Substitutions in a minibinder designed against the toxin ParE1/3/4

The target was the bacterial toxin ParE1/3/4.

Target sequence: MIDKYKITIPSVVKQDIEEIILYYQKDRNDYARQVYDRLVFRIQTLETFPEKGRIVPELQKNNIIGIREVVESYWRIIYRIENDSVIILAVIDGRRNLDDILIRKLKRKFA

Starting binder sequence: QKKYDKFSDLSPKQQEKVINYAIKQLTDEKYGGSGKPKSRKEAREYAEHLFNIMPKERLKEILKQ

Nothing was tested at the bench, and all structures and effects on binding are a model's predictions.

The substitution L26→M, in the binder's first helix, made computed binding go up. The starting design had no reliable placement on the target, whereas M26 rested against target F49. The flexible, unbranched methionine may have reached this aromatic ring more easily than leucine. The mutant became the parent sequence.

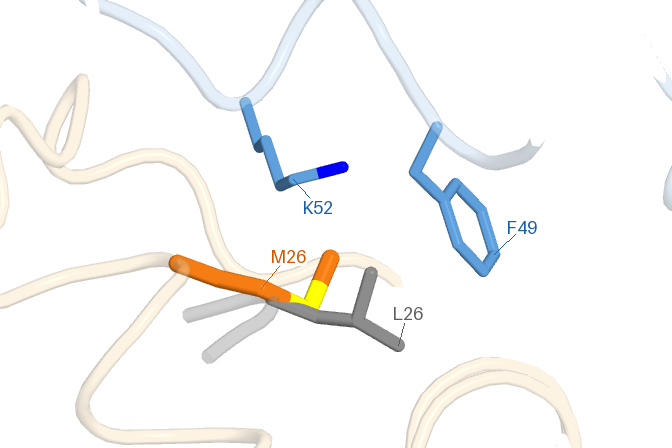
L26→M near target F49 and K52, with the old side chain in gray, the new one in orange and target residues in blue. The close-ups each come from a single predicted structure, whose polar contacts are dashed; the discussion ignores those that don't recur across predictions.

Computed binding rose with E57→D in the third helix. E57 had made no consistent contact, but D57 formed a hydrogen bond to target Q34 and a salt bridge with target R38, which binder E61 now also engaged. Since the charge was unchanged, the shorter side chain probably positioned its carboxylate better. D57 was retained.

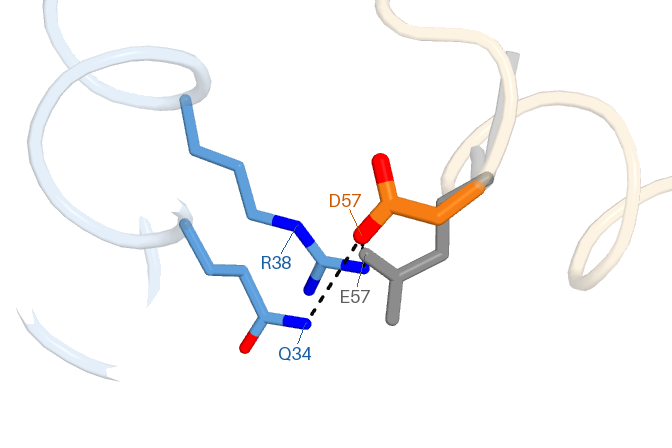
E57→D with target Q34 and R38.

With M26→I in the first helix, computed binding went down. Methionine had lain against target F49 and K52, and isoleucine only grazed them. New packing of binder S34 on target R54 did not compensate. A shorter, branched side chain apparently could not span the gap, so M26 stayed.

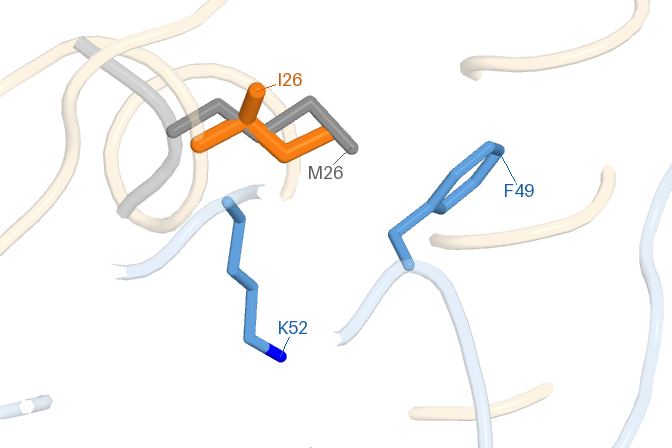
M26→I with target F49 and K52.

R58→L, in the third helix, raised computed binding. The arginine had formed a salt bridge with target E72 but also sat near the like charge of target R38. Leucine instead packed against target R38 and F41. Relief of repulsion and added nonpolar contact plausibly outweighed the lost ion pair, and L58 entered the parent sequence.

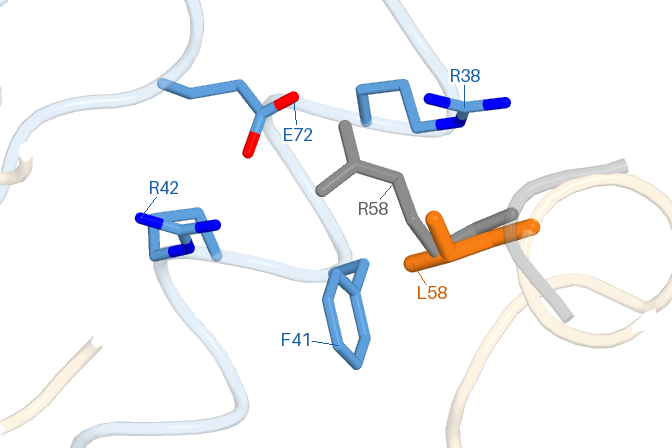
R58→L with target R38, F41, R42 and E72.

For Y46→H in the second helix, computed binding fell sharply. Y46 had packed against target F49 and K52, and without it the binder could no longer be placed with confidence. The smaller, more polar histidine ring presumably covered this patch poorly. The mutant was discarded.

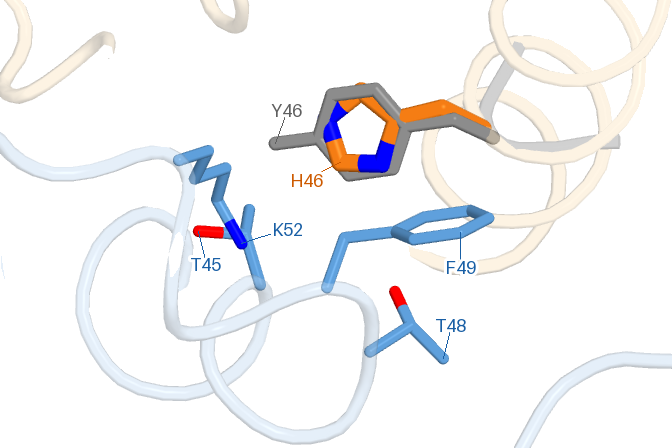
Y46→H, laid onto the parent's pose, with target T45, T48, F49 and K52.

The loop substitution S34→D lowered computed binding. Both residues made a backbone-to-backbone hydrogen bond with target K52, and the aspartate also leaned on that lysine. Elsewhere, binder Y21 lost its packing on target F41. These changes did not clearly explain the decline. Serine was kept.

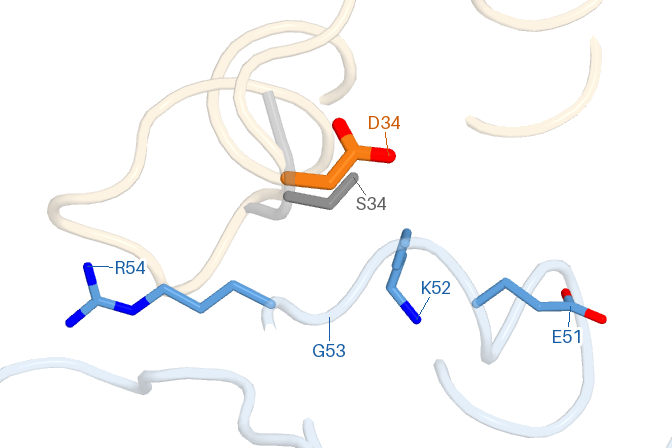
S34→D with target E51, K52, G53 and R54.

Computed binding was essentially unchanged by E42→V in the second helix. Valine packed against target F49 as glutamate had, suggesting that the contact depended on side-chain carbons more than on charge. The parent sequence kept E42.

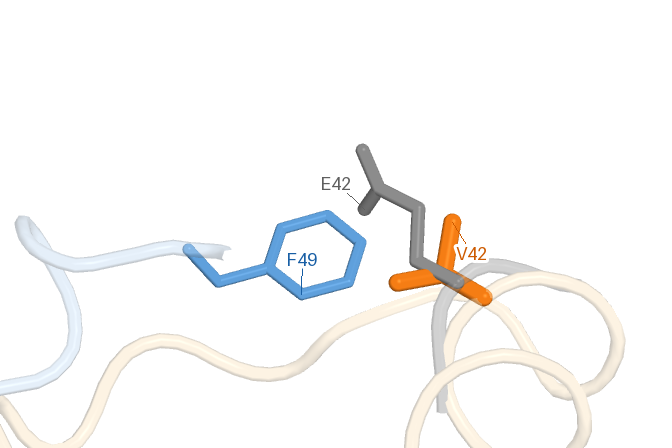
E42→V with target F49.

L58→Y in the third helix sent computed binding down. Tyrosine preserved the packing on target R38 and F41, added packing on target E72, and hydrogen-bonded to target R42 and E72. Binder Y21, however, came away from target F41. The bulky ring may have disturbed the surrounding fit despite its extra contacts, and leucine was retained.

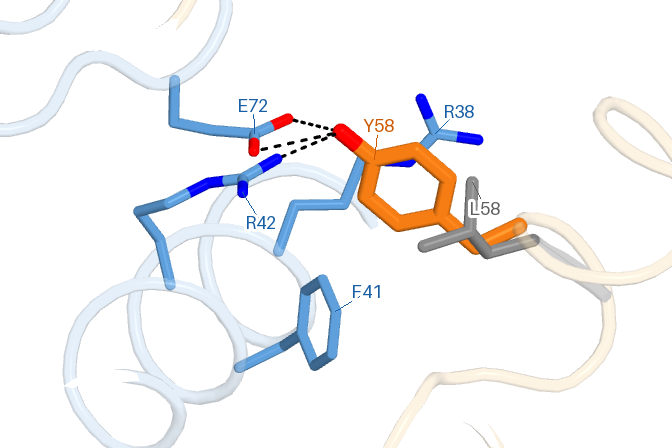
L58→Y with target R38, F41, R42 and E72.

S34→E left computed binding about where it was. This loop residue kept its backbone hydrogen bond with target K52, while also packing on target R54 and hydrogen-bonding to the backbone of target I55. As neither acidic residue had improved on serine, negative charge seemed to offer no advantage here. S34 remained.

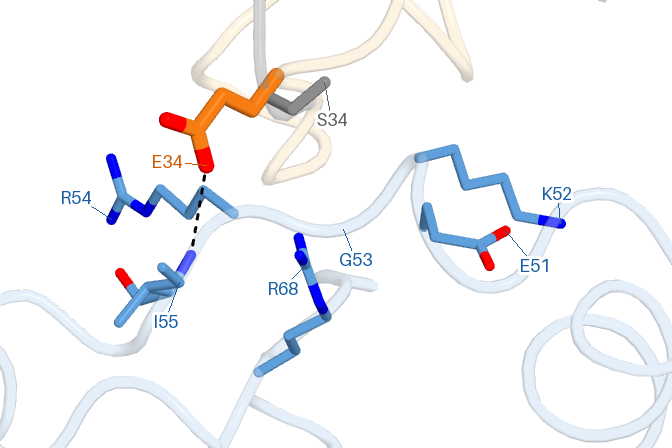
S34→E with target E51, K52, G53, R54, I55 and R68.

At the adjacent loop position, G33→E caused a large drop in computed binding. Glycine had lightly touched target K52 and R54, whereas glutamate brushed target E51 and K52, and binder Y46 lost its packing on that lysine. A long acidic side chain may have crowded the loop or been repelled by target E51. The substitution was not carried forward.

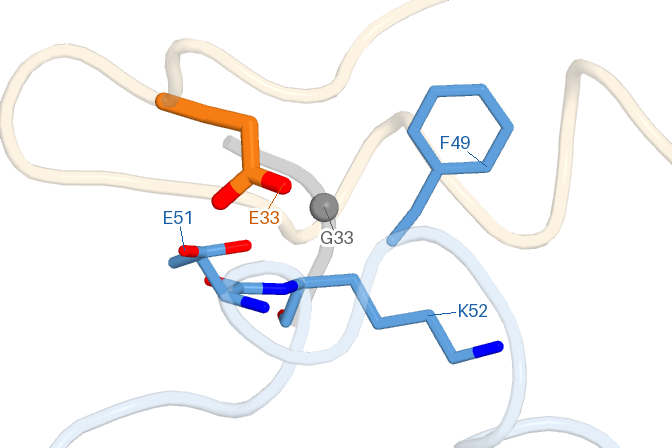
G33→E, with the parent laid onto the mutant's pose, near target F49, E51 and K52.

Computed binding went up for Q25→E in the first helix. Glutamine had made only glancing contact with target R42 and K52, while glutamate formed a salt bridge with that arginine. Adding a complementary charge at nearly constant size was the likely benefit. Binder Y21 again lost its packing on target F41, so that loss was not necessarily harmful. This mutant became the parent sequence.

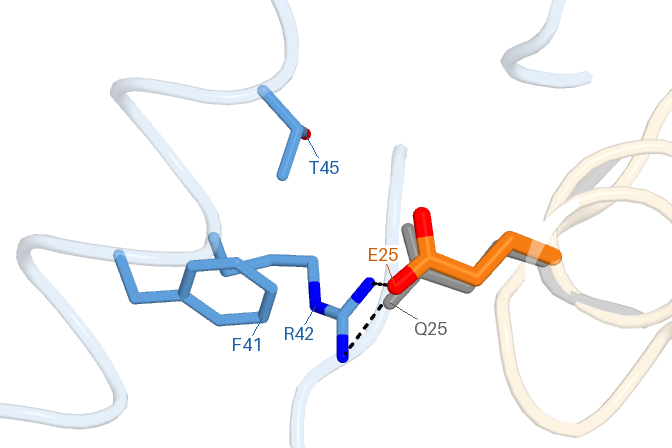
Q25→E with target F41, R42 and T45.

I23→K, also in the first helix, had no appreciable effect on computed binding. Neither residue made lasting contact with the target, which probably explained why so large a chemical change was tolerated. The parent sequence was unchanged.

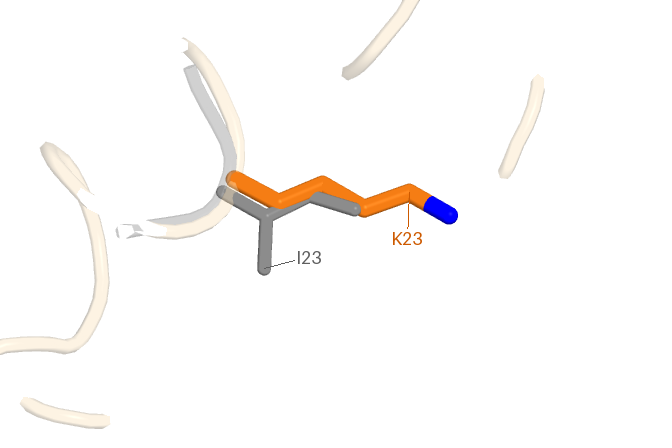
I23→K, with no target residue close enough to be drawn.

When I53→H in the second helix was combined with P55→W in the following loop, computed binding went down steeply. I53 had packed against target F41, Q44 and T45, and P55 against target F41, but the mutant had no dependable pose. A polar ring in a nonpolar contact, a bulky indole, or the loss of proline's rigidity could each have been responsible. Neither substitution was kept.

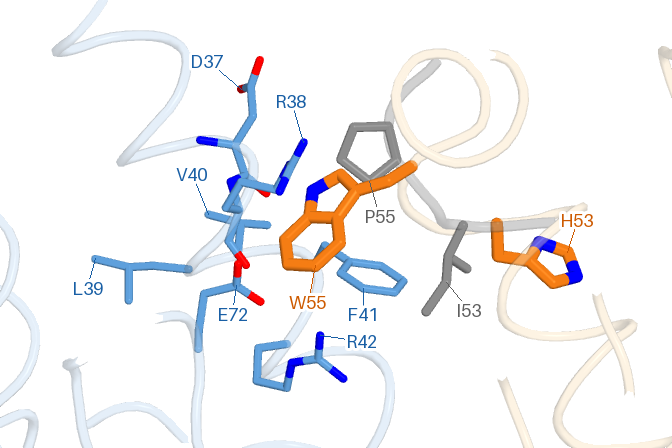
I53→H and P55→W, laid onto the parent's pose, with target D37, R38, L39, V40, F41, R42 and E72.

L50→R in the second helix held computed binding roughly level. Leucine had packed on target F41 and T45. Arginine kept the threonine contact and formed a salt bridge with target E72, but lay near the positive target R42. Binder I53 and M54 lost their packing on target F41, and binder Y21 its hydrogen bond to target R42. Meanwhile binder E25 and Y31 made new contacts with that arginine, although E25 also approached the negative target E72. Gains and losses appeared to cancel, and L50 stayed.

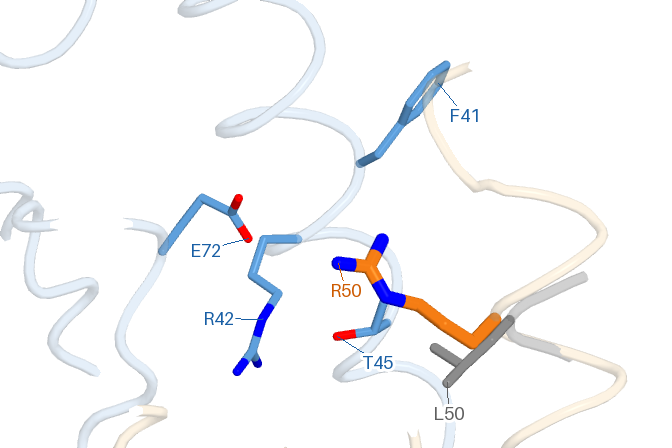
L50→R with target F41, R42, T45 and E72.

Together, Y21→E in the first helix and G33→A in the loop increased computed binding. Y21 had hydrogen-bonded to target R42, whereas E21 had no persistent partner. A33, like glycine, only skimmed target K52 and R54, and binder H49 gained packing on target T45. The contacts gave no clear explanation, and neither substitution could be credited alone, although position 33 evidently accommodated a methyl group. Both joined the parent sequence.

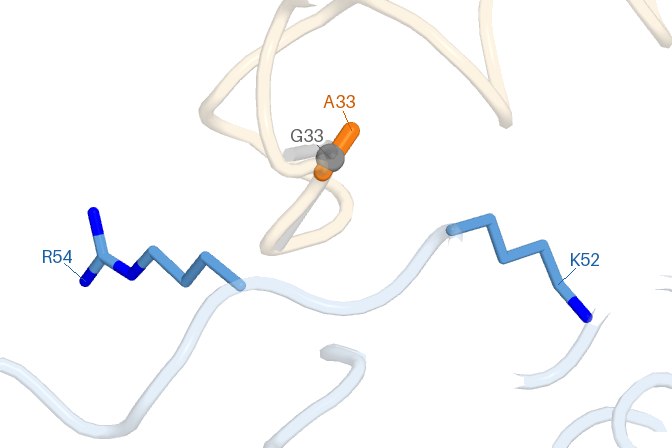
G33→A with target K52 and R54.

Computed binding stayed much the same with the loop substitutions E29→D and S34→D. E29 had lacked a regular contact, and D29 only just reached target R54. D34 again preserved the backbone hydrogen bond with target K52 and packed against it. The earlier cost of D34 was not evident, perhaps because of D29 or the altered parent sequence. Neither substitution was adopted.

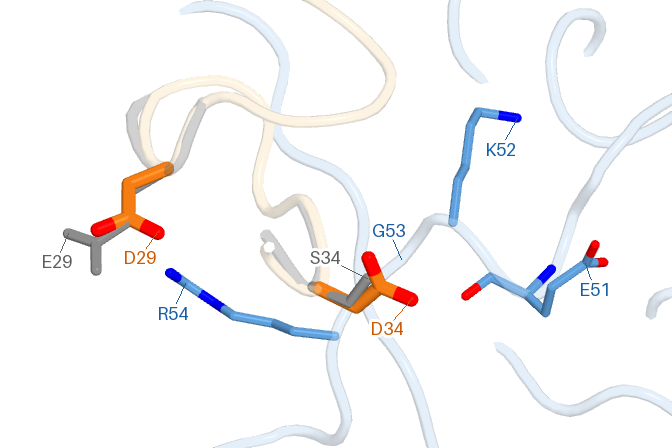
E29→D and S34→D with target E51, K52, G53 and R54.

The best design overall carried Y21→E, Q25→E, L26→M, G33→A, E57→D and R58→L. Its computed binding was far above that of the starting design, and its interface was predicted with confidence.

Final binder sequence: QKKYDKFSDLSPKQQEKVINEAIKEMTDEKYGASGKPKSRKEAREYAEHLFNIMPKDLLKEILKQ

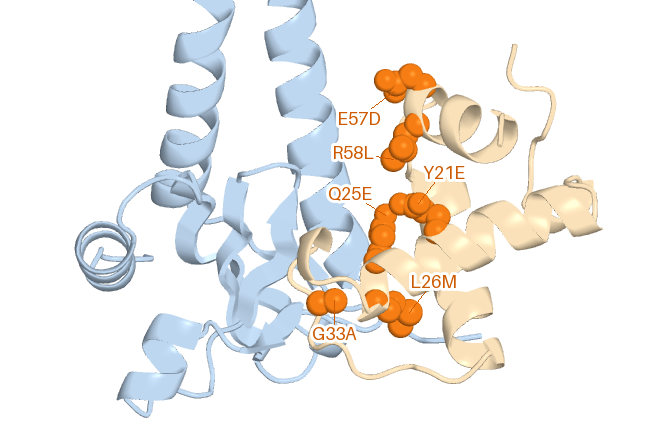
The final complex, with the target in pale blue, the binder in pale orange and side chains that differ from the start as orange spheres.

The predictions favored nonpolar cover for two target phenylalanines. Target F49 was contacted by binder M26, E42, E45 and Y46, with flexible methionine preferred at position 26 and tyrosine over histidine at 46. Target F41 was surrounded by binder L50, I53, M54, P55 and L58, with a medium-sized aliphatic residue preferred at 58. Between these patches, binder H49 packed on target T45, E47 and T48 and hydrogen-bonded to the backbone of target Q44.

The predictions also favored acidic partners for the arginines flanking target F41: glutamate at binder position 25 for target R42, and aspartate at 57 for target R38 and nearby Q34. In the loop, binder Y31, G32 and S34 paired through their backbones with target V71, R54 and K52, respectively, and small residues suited positions 33 and 34. The models argued against branched side chains at 26, histidine at 46, glutamate at 33, arginine or tyrosine at 58, and the combination of H53 with W55. Extra polar contacts alone did not reliably raise computed binding.